Interviewer: What is the starting design, and how does it sit?

Designer: It is a 64-residue minibinder against a putative thioredoxin domain from Oxymonadida. Its first helix lies across the target's Lys68, Phe71 and Phe121, while its second runs from the target's Arg75 to the strand at Lys141 and Val142. All structures and binding outcomes here are predicted rather than measured.

Interviewer: Here is the target sequence: MADIGQVLLQAAEVIESEVDKRLEELNEVDDFEALRAQRLAQLKKKQENRMKWLHEGHGKINEVVEEKDFFNETRGVERCIVHFHRPQSKYSDLLGQHLQKLAELHIETKFVRINAEKSPFLCTRLGVTIIPTLSLIEKGKVAGKIEGLEAFGGEKLTTHSVEKVFATFKMVDDIQTEGPGEDELD

And the starting binder: MRKLTEEEIQEDIEALAEILEDEEDEDIKVENMNYHFYMNYDFTDEELERLRKRIEEELKRRRQ

In silico complex, binder last:
């Protein structure tokens, strides 16, 4: 009774499907150009951030000699890692060597070091009682604290093991170093 | 993070005023003192603004 009507309805559904597919293809081209424009804008912003960070002292360890300078060095920084160290401490020196490498690899994060013996106010208020201690500051707020070397594997720490902890806290963008066993497989 | 008592706030303000004594730019001094409270404690923006004014009053008193 409605056989011809069903055939025409099925044909219309096929035609509509083909039209929808073509519209999706055209939208994909428009979306691709929008994605390209977005990526270009992101690259320009990344270059601007890189220039800003290098001018602000990122890419190296920034030593704070006097406690008063700590506030100027850390204010306005999106991500800052503060190393409370003590001169002639084996553990502070060991961690510091790895932090130097990570500061060069991760210019998006500002690395600061300060002598705990010369920073009694900061140590008291940040709860620094173990040396070395890292204070993790995100957008001006203390976001975490890592005491000693245990989180990194103790004295067997590597630049990679330190980097992994920073990535877990989202204090660096991407892992840049190779793990001990990752590059030897496959 | 906990809220500070009024005595703890005053103690920090006085300690920071001494630590930052050599900073010649008064606005930078106030900003750094206020930043300490922002960094370490849970103050609202309104509380930080009131704290900023308290810091300014303390620094004015010390110039006397």
């Amino acid at each position: 009774m409605a056989d011809i009507g069903q055939v025409l309805l099925q044909a219309a559904e096929v035609i509509e499907s083909e039209v929808d597919k073509r519209l999706e293809e055209l939208n994909e081209v428009d979306d691709f150009e929008a994605l390209r424009a977005q990526r270009l804008a992101q690259l320009k912003k990344k270059q601007e951030n890189r220039m800003k960070w290098l001018h602000e002292g990122h890419g190296k360890i920034n030593e704070v000699v006097e406690e008063k300078d700590f506030f100027n060095e850390t204010r306005g920084v999106e991500r800052c890692i503060v190393h409370f160290h003590r001169p002639q401490s084996k553990y502070s020196d060991l961690l510091g060597q790895h932090l130097q490498k990570l500061a060069e690899l991760h210019i998006e994060t500002k690395f600061v070091r300060i002598n705990a013996e010369k920073s009694p106010f900061l140590c008291t208020r940040l709860g620094v009682t173990i040396i070395p201690t890292l204070s993790l500051i995100e957008k001006g707020k203390v976001a975490g604290k890592i005491e000693g070397l245990e989180a990194f594997g103790g004295e067997k720490l590597t630049t990679h093991s330190v980097e992994k902890v920073f990535a877990t806290f989202k204090m660096v963008d991407d892992i840049q170093t190779e793990g001990p066993g990752e590059d030897e497989l496959d | 993070m906990r809220k500070l008592t009024e005595e703890e706030i005053q103690e920090d303000i006085e300690a920071l005023a001494e630590i930052l004594e050599d900073e010649e730019d008064e606005d930078i001094k106030v900003e750094n003192m206020n930043y300490h409270f922002y960094m370490n404690y849970d103050f609202t923006d309104e509380e930080l603004e009131r704290l900023r004014k308290r810091i300014e009053e303390e620094l004015k008193r010390r110039r006397q």

Each variant mutates the template, the best binder so far. What happens with Ile19 to Phe, Asp22 to Gly and Asn32 to Glu?

Designer: Predicted affinity falls sharply, and no reliable pose emerges. In the template, Ile19 rests against the target's Glu67, Lys68 and Phe121, Asp22 pairs with its Lys68, and Asn32 hydrogen-bonds to its Asn72 and Arg75. Glycine cannot form that salt bridge, but the three effects can't be separated.

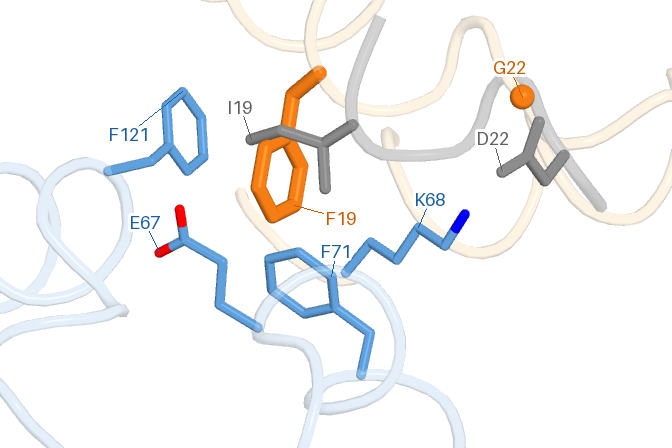
Ile19 to Phe and Asp22 to Gly near the target's Glu67, Lys68, Phe71 and Phe121, with old side chains gray, new ones orange and target residues blue. Only one of the repeated predictions is pictured each time, with dashes for its possible hydrogen bonds; a bond that most other predictions lack is treated as absent in the text.

Interviewer: What about Tyr35 to Trp, in the second helix?

Designer: It is predicted to be strongly deleterious. Tryptophan still hydrogen-bonds to the target's Thr74, but loses tyrosine's bond to that residue's backbone and its packing on the target's Phe71. The larger ring probably fits this site poorly.

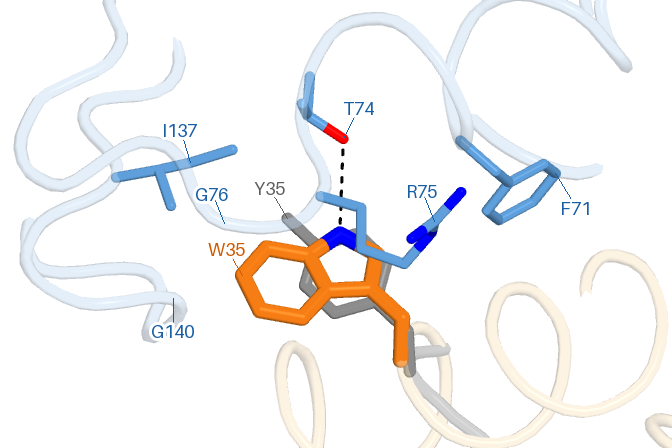
Tyr35 to Trp beside the target's Phe71, Thr74, Arg75 and Gly140.

Interviewer: And the neighbor, His36 to Ser?

Designer: Predicted affinity drops steeply, leaving no dependable pose. Histidine lies against the target's Phe121 and Arg125, and serine is presumably too short to cover them.

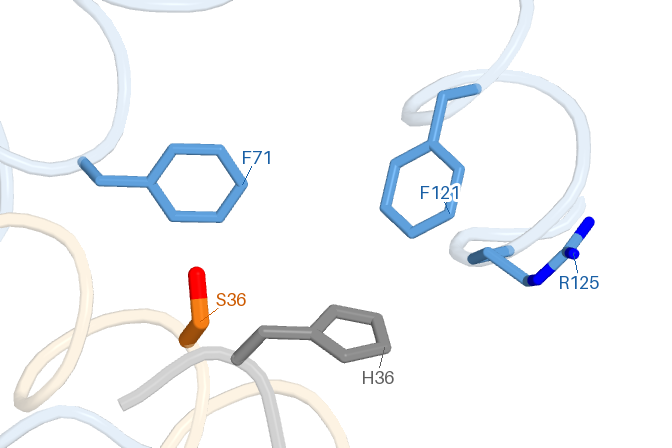
His36 to Ser, overlaid on the template's pose, with the target's Phe71, Phe121 and Arg125.

Interviewer: His36 to Asp?

Designer: That is predicted to diminish binding greatly, again without a credible pose. Aspartate could in principle pair with the target's Arg125, but the result suggests a ring matters more here than a complementary charge.

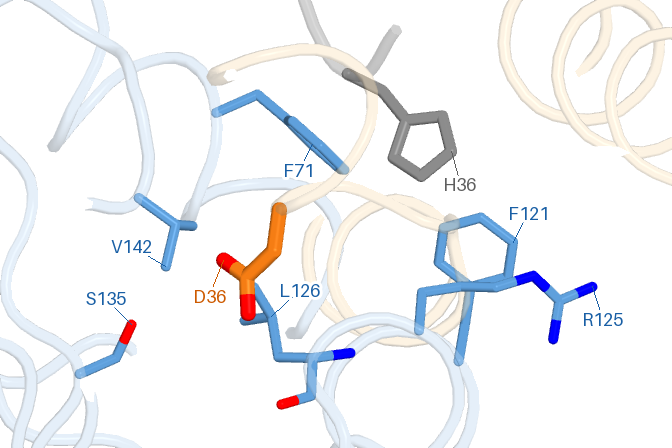
His36 to Asp, overlaid on the template's pose, near the target's Phe71, Phe121 and Arg125.

Interviewer: How does Asn40 to Ala fare?

Designer: Predicted affinity rises, and this variant becomes the template. Asn40, in the second helix, only grazes the target's Arg125, Leu126 and Val142. Alanine just brushes Leu126, but the binder's Met39 now packs against that leucine. Removing an underused polar group may let the helix settle closer, and alanine also favors helices.

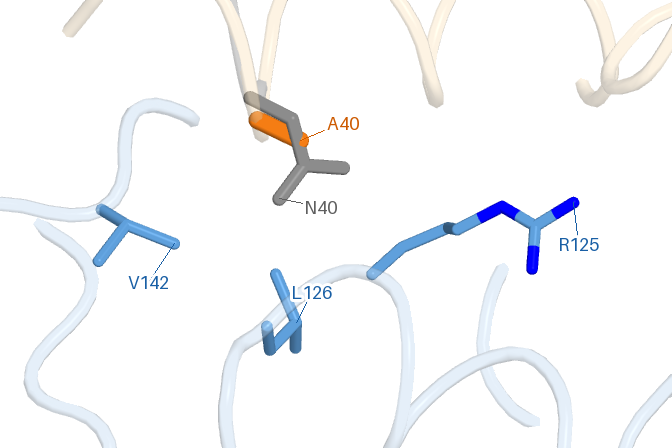
Asn40 to Ala near the target's Arg125, Leu126 and Val142.

Interviewer: What of His36 to Tyr, Tyr38 to Asn and Phe43 to Tyr?

Designer: The combination is predicted to be beneficial, so all three join Ala40 in the template. Tyr36 covers the target's Phe71, Phe121 and Arg125, as histidine does. Asn38 gives up contacts with the target's Lys139 and Gly140, but keeps the backbone hydrogen bond to its Lys141 and adds a side-chain one. Tyr43, in a loop, skims that lysine. The binder's Tyr35 loses its bond to the target's Thr74 backbone. No single mutation can be credited.

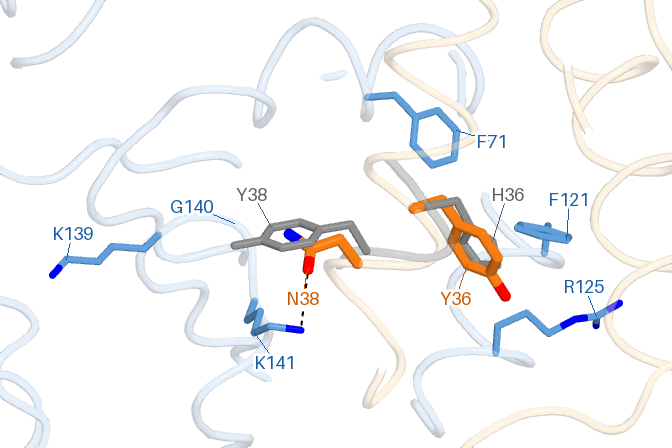
Tyr38 to Asn and His36 to Tyr, with the target's Phe71, Phe121, Arg125 and Lys141.

Interviewer: In the first helix, Leu16 to Tyr?

Designer: Predicted affinity falls a long way. Leucine touches both Phe71 and Phe121 of the target, while tyrosine keeps only Phe71. The binder's Asp12 and Leu20 lose packing too, so the bulkier, more polar side chain may unseat the helix.

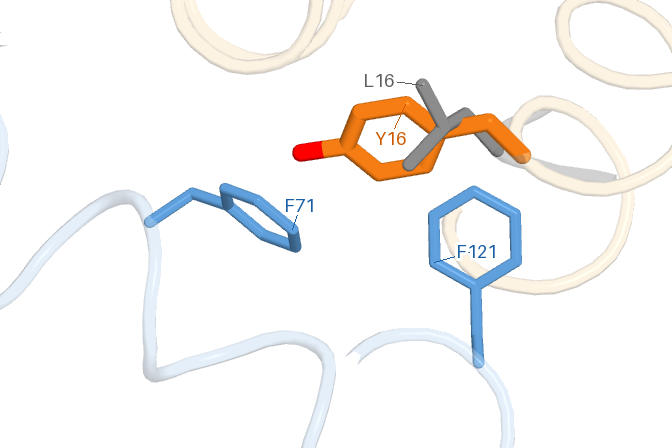
Leu16 to Tyr beside the target's Phe71 and Phe121.

Interviewer: Leu20 to Gln, Asn32 to Asp and Met39 to Arg?

Designer: Together they are predicted to be highly deleterious, with no trustworthy pose. In the template, Leu20 leans on the target's Lys68, Asn32 bonds to its Asn72 and Arg75, and Met39 nestles among its Phe70, Leu126 and Ile137. A charge in that greasy pocket is a plausible cause, though it isn't isolated.

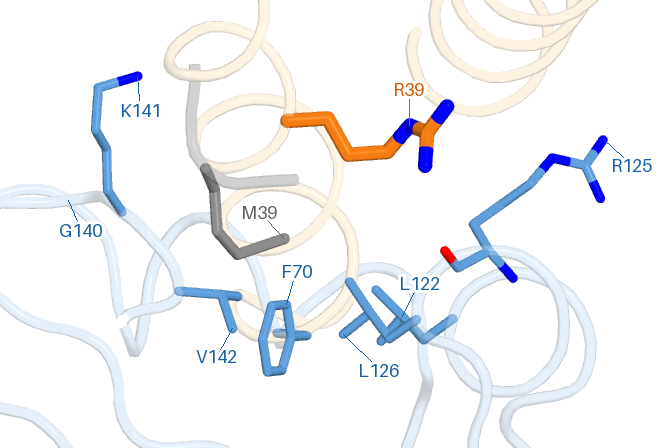
Met39 to Arg, overlaid on the template's pose, among the target's Phe70, Leu122, Leu126 and Val142.

Interviewer: Ala15 to Arg, Leu16 to Phe and Ile19 to Tyr?

Designer: This set is predicted to diminish binding markedly. All three first-helix positions keep their target partners, and Tyr19 adds packing on the target's Phe71 and a hydrogen bond to its Glu67. Elsewhere, new contacts form with the target's Arg125, while Leu20 leaves its Lys68, Met39 leaves its Ile137, and Asn38 loses a bond to its Lys141. Crowding is possible, but the contacts don't clearly explain so large a loss.

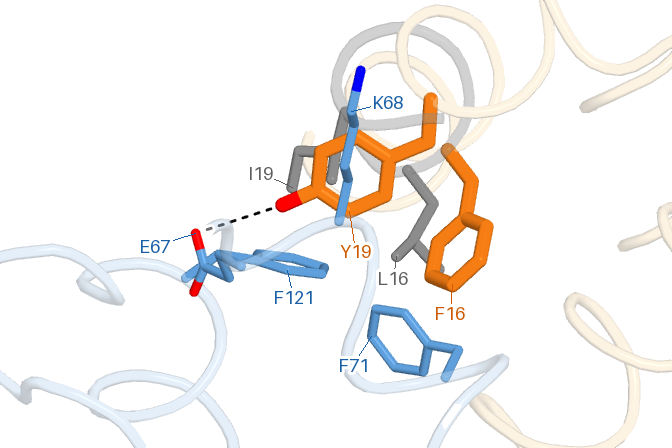
Ile19 to Tyr and Leu16 to Phe, with the target's Glu67, Lys68, Phe71 and Phe121.

Interviewer: What does Met39 to Ser do?

Designer: Predicted affinity plunges. The backbone hydrogen bond to the target's Val142 survives, but the packing on its Phe70, Leu126, Ile137 and Gly140 disappears. That points to the long nonpolar side chain as an anchor.

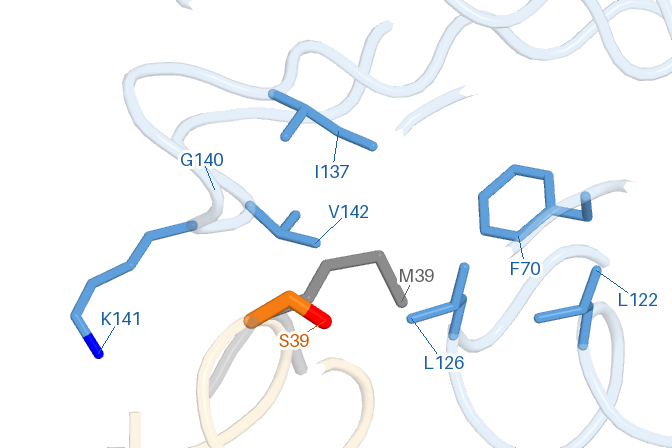
Met39 to Ser among the target's Phe70, Leu126, Ile137, Gly140 and Val142.

Interviewer: And Leu20 to Phe?

Designer: It is predicted to be neutral, so the template keeps leucine. Phenylalanine stays on the target's Lys68 and also reaches its Phe71, while Tyr35 regains the bond to the target's Thr74 backbone. This end of the first helix seems to have room for a ring without profiting from it.

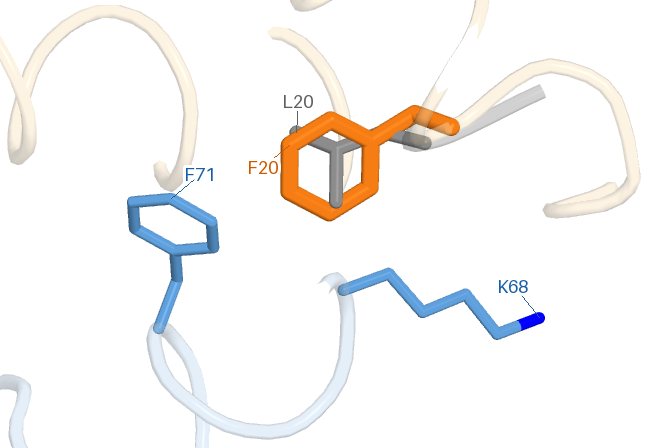
Leu20 to Phe beside the target's Lys68 and Phe71.

Interviewer: Ile28 to Met, Asn32 to Leu and Asn38 to Tyr?

Designer: Predicted affinity falls heavily, and the pose shifts. Ile28 sits at the fringe of the target's Asn72 and Arg75, whereas Met28 lands on its Arg50. Leu32 only grazes the target's Gln47, and Tyr38 has no lasting contact. Losing both asparagines' hydrogen bonds may free the second helix to move, though the blame can't be divided.

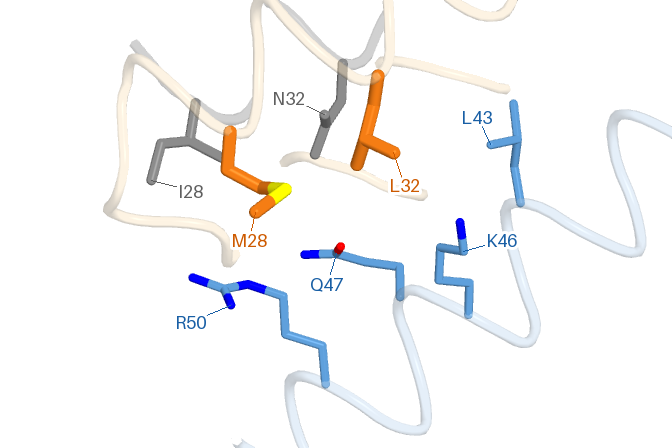
Asn32 to Leu and Ile28 to Met near the target's Leu43, Lys46, Gln47 and Arg50, with the template overlaid on the variant's pose.

Interviewer: Met1 to Glu, Tyr35 to Trp and Tyr43 to Ser?

Designer: These are predicted to be very deleterious. Glu1 loses methionine's faint touch on the target's Val142, Ser43 gains a backbone hydrogen bond to its Lys141, and Trp35 again misses its Phe71. Met39's backbone bond to the target's Val142 also goes. Tryptophan is the likely culprit, given its large predicted cost alone.

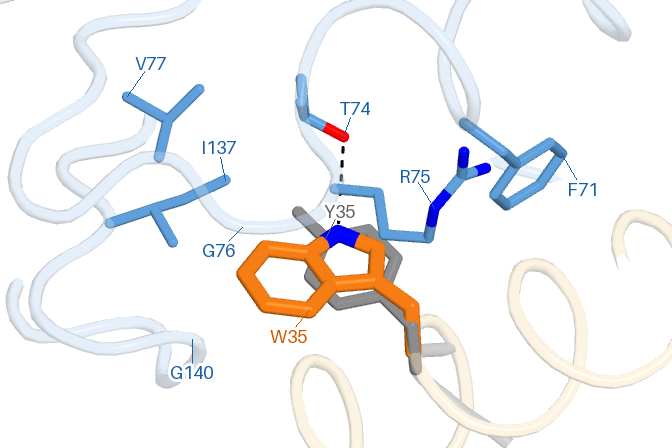
Tyr35 to Trp with the target's Phe71, Thr74, Arg75, Gly76 and Gly140.

Interviewer: Asp22 to Phe, Asn32 to Arg and Tyr36 to Ser?

Designer: Predicted affinity collapses, and the binder finds no convincing placement. Phe22 cannot form a salt bridge with the target's Lys68, and Arg32 would put positive charge beside its Arg75. Ser36 removes the ring over the target's Phe121, which may be enough, judging from the earlier serine variant.

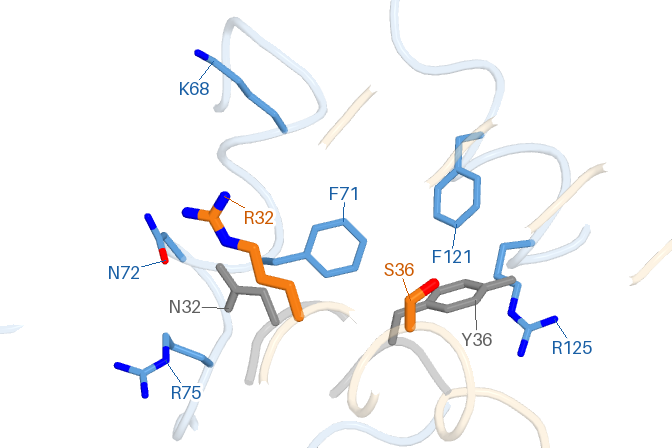
Tyr36 to Ser and Asn32 to Arg near the target's Phe71, Asn72, Arg75, Phe121 and Arg125.

Interviewer: Leu20 to Ala, Glu31 to Ile and Tyr35 to Glu?

Designer: They are predicted to diminish binding severely. The binder adopts a different pose, with none of the three in steady contact. Gone are Leu20's packing on the target's Lys68, Glu31's salt bridge to its Arg75, and Tyr35's hold on its Phe71 and Thr74. Any of these losses could contribute.

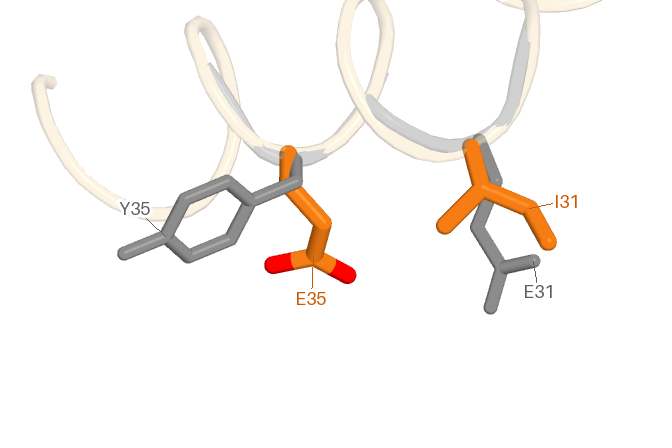
Tyr35 to Glu and Glu31 to Ile, with the template overlaid on the variant's pose and no target residue near enough to draw.

Interviewer: And Asn32 to Asp alone?

Designer: Predicted affinity is about unchanged, and the template stands. Aspartate stays on the target's Phe71, hydrogen-bonds to its Asn72 backbone and forms a salt bridge with its Arg75, apparently an even trade for asparagine's bonds. That suggests the earlier loss with Asp32 owes more to Gln20 or Arg39.

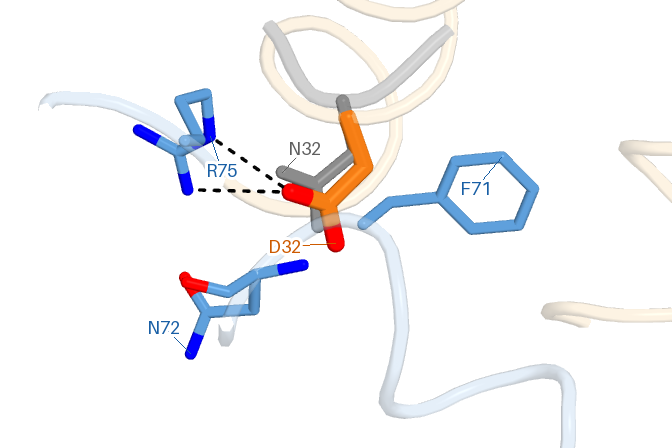
Asn32 to Asp beside the target's Phe71, Asn72 and Arg75.

Interviewer: Which design comes out best overall?

Designer: The one carrying His36 to Tyr, Tyr38 to Asn, Asn40 to Ala and Phe43 to Tyr. Its predicted affinity is far above the starting design's, and its interface is modelled with confidence.

Its sequence is: MRKLTEEEIQEDIEALAEILEDEEDEDIKVENMNYYFNMAYDYTDEELERLRKRIEEELKRRRQ

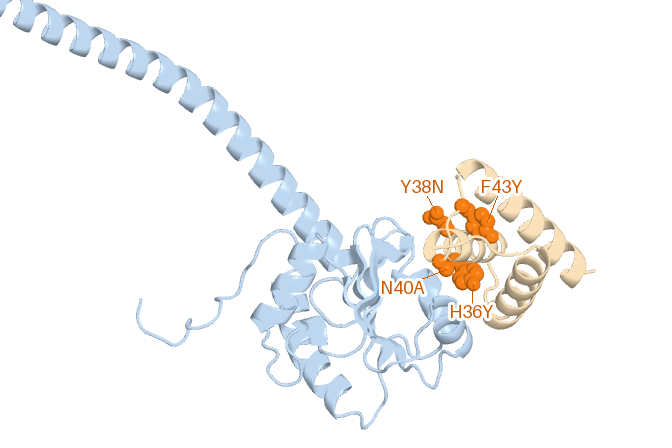
The whole final complex, with the target pale blue, the binder pale orange and side chains that differ from the start as orange spheres.

Interviewer: So what does this target want from a binder?

Designer: The predictions favor close-fitting cover of the target's Phe71 and Phe121, with leucine at binder position 16, tyrosine at 35 and a ring at 36. They favor methionine at 39, filling the pocket of the target's Phe70, Leu126 and Ile137, with a small alanine at 40.

Around that core, the binder's Asp12, Asp22 and Glu31 pair with the target's Arg125, Lys68 and Arg75, and Asn38 bonds to its Lys141, though none is tested alone. Position 32 accepts asparagine or aspartate, and position 20 leucine or phenylalanine.

The predictions argue against tyrosine at 16, tryptophan at 35, short polar side chains at 36 or 39 and, less certainly, enlarging 15, 16 and 19 together.